Reading a nanobody interface on ribosomal protein bS6

A tyrosine stands on the β-sheet of our target, offering a ring to pack against and a hydroxyl to hydrogen-bond with. The target is small ribosomal subunit protein bS6 from Alphaproteobacteria, and the binder is a 113-residue nanobody. All structures and binding effects here are computed, not measured.

Target sequence: MSFYENIFIARQDLSPNQVDALVEGYKKLVQDQKGEVKEHEYWGLRTLAYPIRKNRRGHYVLLKIKASGKTISALRHEMNLNEDILKSLSVKVDKLEEGPSVMMQTKRDSE

Starting binder: DVQLQASGGGSVQAGGSLRLSCVASQNILENAEVGWYRQVPGSQRERVALIFGGAAFYAGSVEGRFTISRDNAKNSIYLQMNNLKPEDSAVYYCRAGYGRTYWGQGTQVTVSS

Numbering runs sequentially along each chain, not by an antibody scheme. That tyrosine is target Y60, and binder F52, A55 and F57, all in the CDR2 loop, start out against it. Each round mutates the running best, initially the starting binder, and only improvements carry forward.

Round 1. What is the expected affinity change for G to Y at position 54?

Result: A decrease. In CDR2, binder G54 only grazes target A49 and Y60. With tyrosine there is no reliable pose, so perhaps the loop needs glycine's small size or backbone freedom.

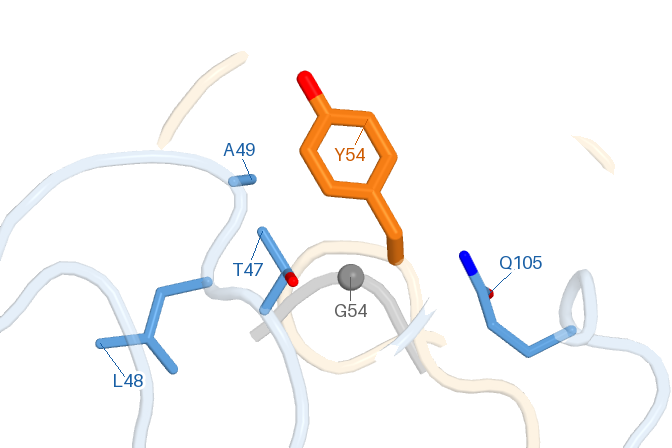
G to Y at position 54 on the earlier pose, with the old residue gray, the new orange, and target T47, L48 and A49 blue. Each close-up shows one of several predicted models, with close polar atoms joined by dashes; the description keeps to bonds found in a majority of the models.

Round 2. A short answer, please: what should G to S at position 54, with A to L at position 59, do to binding?

Result: They are expected to diminish it. Serine replaces the same lightly touching glycine, while binder A59, also in CDR2, has no steady contact to lose. The variant cannot be placed confidently, and neither mutation can be blamed alone.

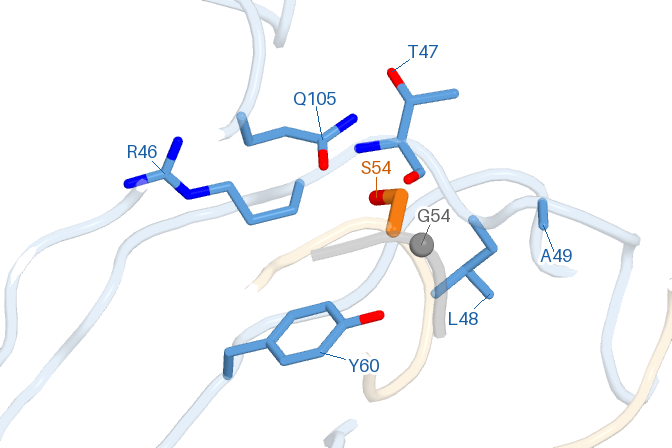
G to S at position 54 on the earlier pose, near target L48, A49 and Y60.

Round 3. Can we order G to P at position 53 without worrying about losing binding?

Result: No, predicted binding drops. The backbone of binder G53, in CDR2, hydrogen-bonds to target Y60. Proline restricts backbone geometry and may disturb that bond, though no dependable pose shows this.

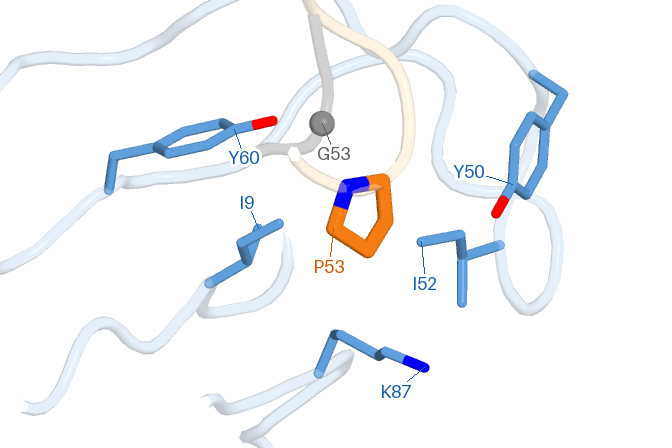
G to P at position 53, with target I9, Y60 and K87.

Round 4. What is the predicted binding consequence of F to T at position 52?

Result: Decline. Binder F52 nestles among target I7, I9, Y60, K87, S88 and L89, and its backbone hydrogen-bonds to Y60. Threonine gives no trustworthy pose and is probably too small to replace the ring.

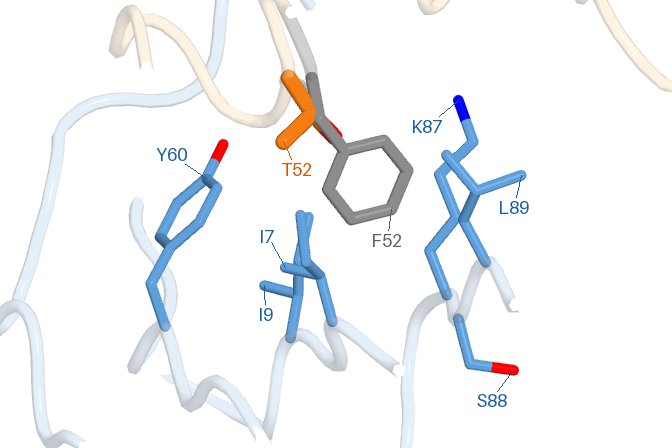
F to T at position 52 on the earlier pose, among target I7, I9, Y60 and L89.

Round 5. Would F to W at position 57 strengthen the binder's grip?

Result: No, the modelled grip weakens. Binder F57 rests against target W43, Y60 and M103. Tryptophan is also aromatic, but its larger ring system may not fit there, and the variant's placement is uncertain.

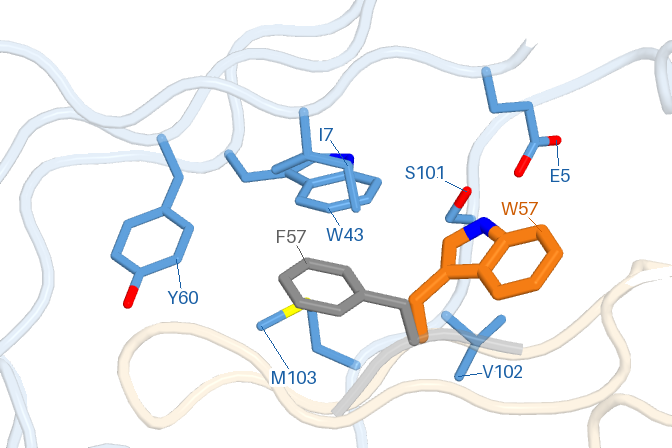
F to W at position 57 on the earlier pose, beside target W43, Y60 and M103.

Round 6. After E to P at position 33, how well does this nanobody bind?

Result: Better than before, by prediction. In CDR1, binder E33 forms a salt bridge with target K87 and leans on target L89. Proline gives up the bridge and keeps the L89 contact, suggesting that a nonpolar residue suits this spot better than a charge. This becomes the running best.

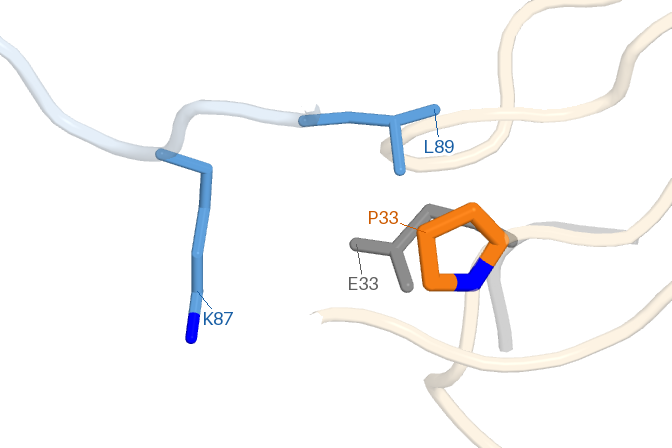
E to P at position 33, with target K87 and L89.

Round 7. What affinity change do we expect from Y to W at position 58?

Result: A decrease. Binder Y58, in CDR2, lies against target M104. The bulkier tryptophan may be hard to accommodate, but without a reliable pose that remains a guess.

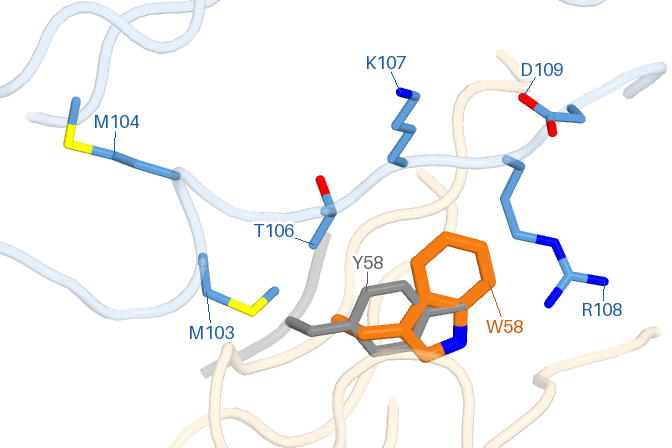
Y to W at position 58, near target M103, M104 and T106.

Round 8. Briefly, what is the expected effect of G to D at position 53 plus F to W at position 57?

Result: Binding is expected to diminish greatly. In the running best, binder G53 shares a backbone hydrogen bond with target A49, and binder F57 touches target W43, R46, Y60 and M103. No convincing pose survives. Tryptophan has already lost alone, on an earlier design, but aspartate's share is unknown.

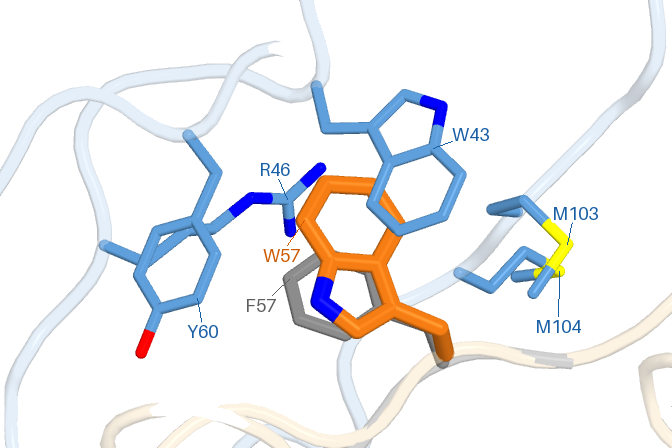
F to W at position 57 on the earlier pose, with target W43, R46, Y60 and M103.

Round 9. Can we order G to D at position 99 without fear of losing binding?

Result: Yes, binding is predicted to improve. Binder G99, in CDR3, only brushes target R76, whereas aspartate forms a salt bridge with it, a plausible source of the gain. Elsewhere, binder R47 gains a hydrogen bond to target S101, and binder Y58 a backbone bond with target V102. D99 joins P33 in the running best.

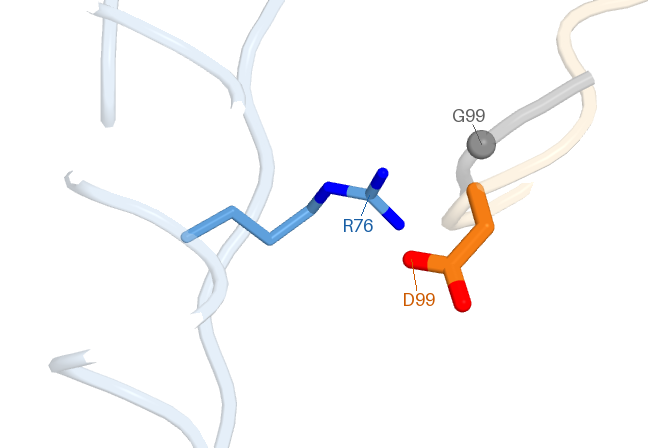
G to D at position 99, with target R76.

Round 10. How would you sum up the computed effect on binding of G to A at position 54?

Result: Steep decline. Binder G54 still hardly meets target A49 and Y60, yet adding a methyl group leaves no confident placement. Such faint contacts do not explain the loss, which may reflect a backbone shape that favors glycine.

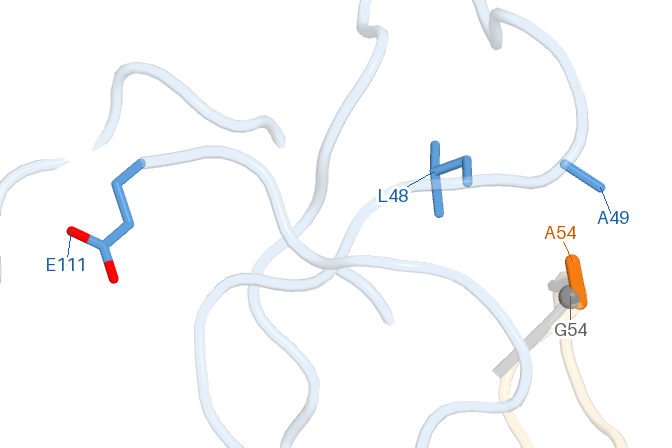
G to A at position 54, near target L48, A49 and E111.

Round 11. Would F to D at position 52 tighten the hold on the target?

Result: No, the predicted hold is far weaker. The ring that covers target I7, I9, Y60 and L89 is gone, and the pose becomes unreliable. Burying a carboxylate on this largely nonpolar patch is probably costly.

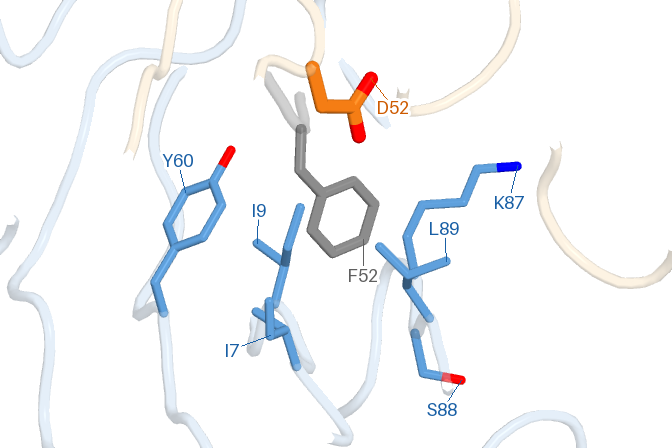
F to D at position 52 on the earlier pose, among target I7, I9, Y60 and L89.

Round 12. After G to A at position 54 and R to Q at position 95, how well does the nanobody bind?

Result: Much less well, by prediction. Unlike glycine, binder A54 presses on target L48 and A49. In CDR3, however, R95's packing against target V91 gives way to glutamine's glancing touch on L89 and V91. Binder R47 also loses its bond to target S101, and binder E63 its contact with target V102. Alanine alone already does badly, so glutamine's cost is unclear.

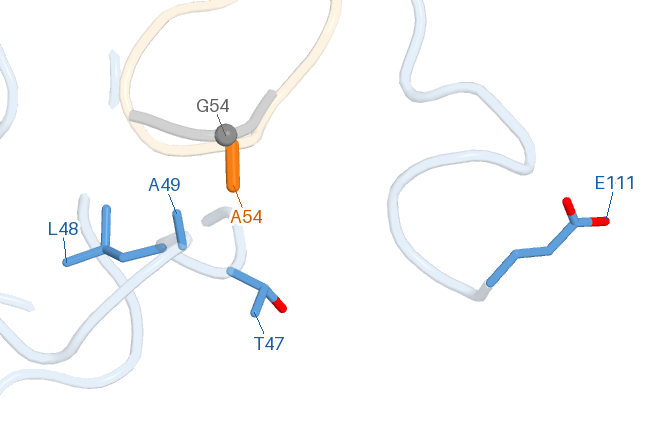
G to A at position 54, with target T47, L48 and A49.

Round 13. What is the expected affinity change for D to Y at position 99?

Result: A decrease. The salt bridge to target R76 disappears, and tyrosine merely skims target R76 and N80. The hydrogen bonds gained in round 9 go too. In this pose, charge seems more useful here than bulk.

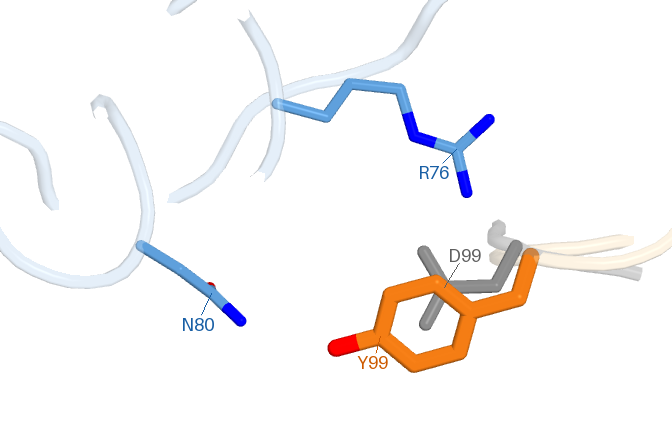
D to Y at position 99, with target R76 and N80.

Round 14. A short answer again: what should Y to G at position 58 do to binding?

Result: It is expected to have essentially no effect. Glycine loses the ring's packing on target V102 but keeps the backbone bond to it. Meanwhile binder A49 and A56 settle against target M104, and binder A55 against target R46, perhaps compensating. The ring appears dispensable, although enlarging it hurts. The running best keeps Y58.

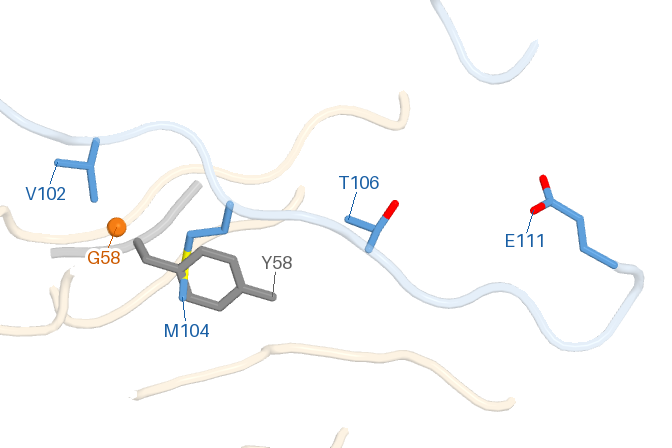
Y to G at position 58, near target V102 and M104.

Round 15. Can we order F to T at position 52, now on the current running best, without losing binding?

Result: No, predicted binding drops sharply. Binder F52 still occupies the patch around target I7, I9 and Y60, and threonine again yields no dependable pose. The gains at binder positions 33 and 99 apparently cannot cover for the ring.

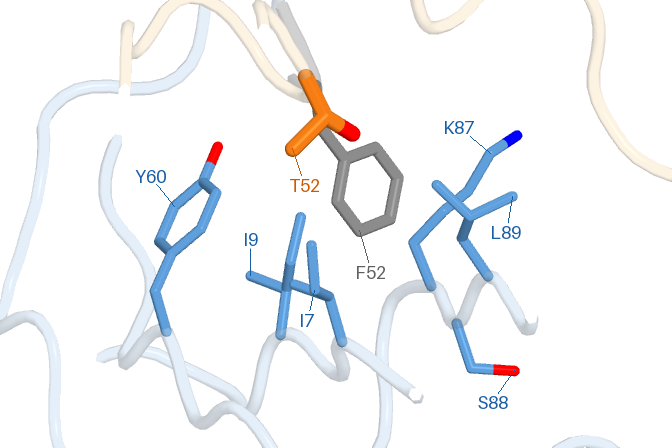
F to T at position 52, among target I7, I9, Y60 and L89.

Round 16. In a word or two, what is the predicted binding consequence of L to P at position 50 with F to Y at position 57?

Result: Steep decline. Binder L50, in CDR2, contacts target L89, and binder F57 contacts target W43, Y60 and M103. The variant has no settled pose. Proline could distort the backbone, or the added hydroxyl could be awkward to bury, and this round cannot separate the two.

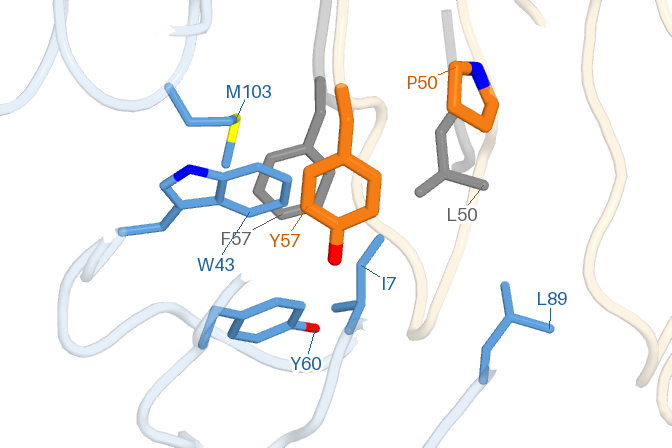
L to P at position 50 and F to Y at position 57, with target W43, Y60, L89 and M103.

Round 17. Would G to R at position 53 strengthen the grip?

Result: No, the modelled grip weakens greatly. Binder G53 now hydrogen-bonds through its backbone to target A49 and Y60, while the arginine variant cannot be placed reliably. As with proline, the likely trouble is that this close approach needs a tiny, flexible residue.

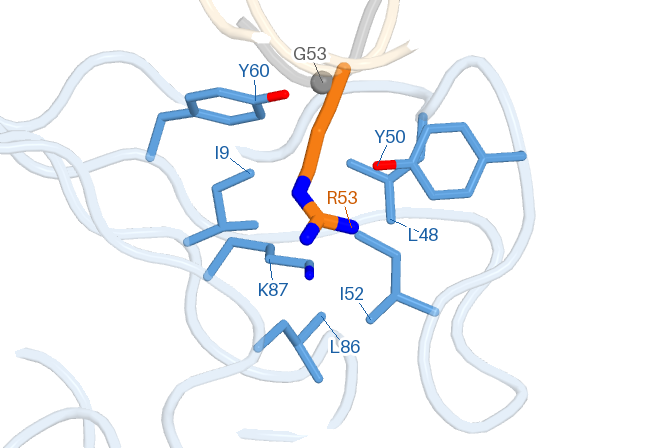
G to R at position 53 on the earlier pose, near target I9, L48 and Y60.

Round 18. After P to L at position 33 and T to A at position 101, how well does the nanobody bind?

Result: Far better than before, by prediction. The pose shifts, and binder L33 meets target I7, where proline met L89. In CDR3, T101 has no steady contact, but A101 makes a backbone hydrogen bond with the backbone of target K92.

Binder framework residue R47 trades its salt bridge with target E5 for one with E41, though it also nears the like charge of target K64. Binder L50 gains target W43, while binder Q44 leaves target D94 and binder F52 leaves target S88. The benefit may come from this whole reseating, so neither mutation gets sole credit. Both enter the running best.

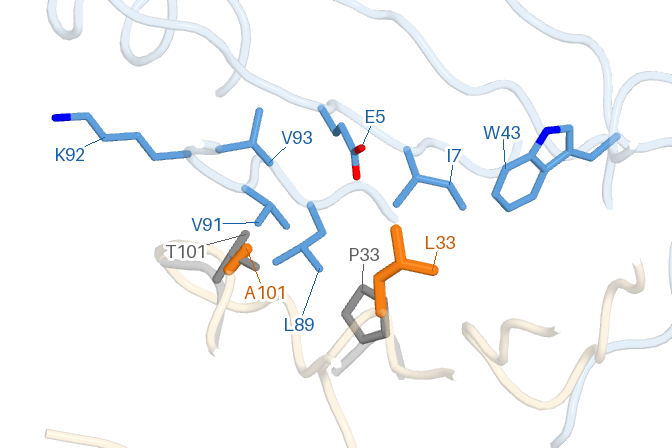
P to L at position 33 and T to A at position 101, with the old binder laid onto the new pose, near target I7, L89 and K92.

Round 19. What affinity change do we expect from Y to L at position 98 with D to G at position 99?

Result: A large decrease. In CDR3, binder Y98 lightly touches target L89, S90 and V91, and binder D99 now bonds backbone to backbone with target K92. The variant has no credible pose. Glycine may loosen that pairing, but the lost ring could matter too.

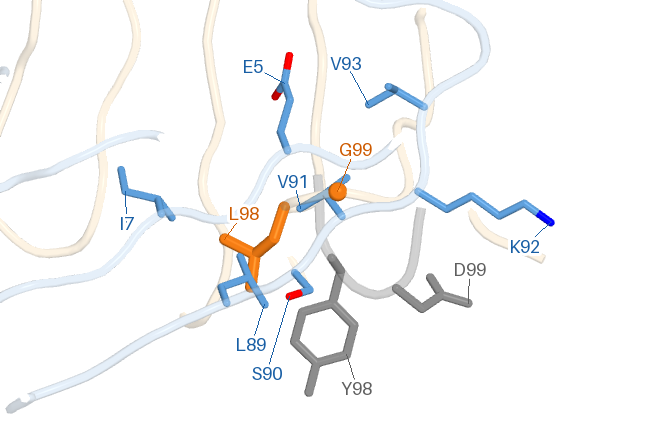
Y to L at position 98 and D to G at position 99 on the earlier pose, with target L89, S90, V91 and K92.

The overall best is the design from round 18, predicted to bind far better than the start, with a confidently modelled interface. It carries E to L at position 33, G to D at position 99 and T to A at position 101.

Final binder: DVQLQASGGGSVQAGGSLRLSCVASQNILENALVGWYRQVPGSQRERVALIFGGAAFYAGSVEGRFTISRDNAKNSIYLQMNNLKPEDSAVYYCRAGYDRAYWGQGTQVTVSS

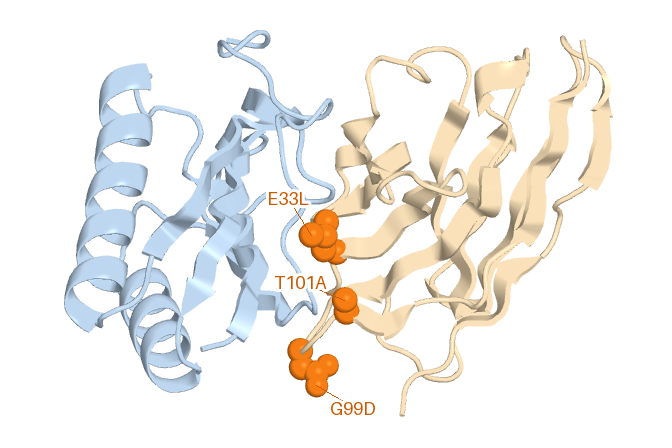
The whole final complex, target pale blue and binder pale orange, with side chains that differ from the start as orange spheres.

So what does this target want? The predictions favor a CDR2 fitted closely around target Y60, with phenylalanine at binder position 52 over target I7, I9 and L89, and another at 57 against target W43, R46 and M103. They favor glycine at binder positions 53 and 54, even though 54 makes little contact, while position 58 can do without its ring.

Around that core, they favor a nonpolar residue at binder position 33, best as leucine paired with alanine at 101, and aspartate at 99. That aspartate first pairs with target R76, but in the final pose it joins A101 in backbone bonds to target K92. Binder R47 and R95 add salt bridges to target E41 and E5, respectively.

The predictions argue against small polar or charged residues at binder position 52, replacing either glycine at 53 and 54, tryptophan at 57 or 58, and tyrosine in place of aspartate at 99.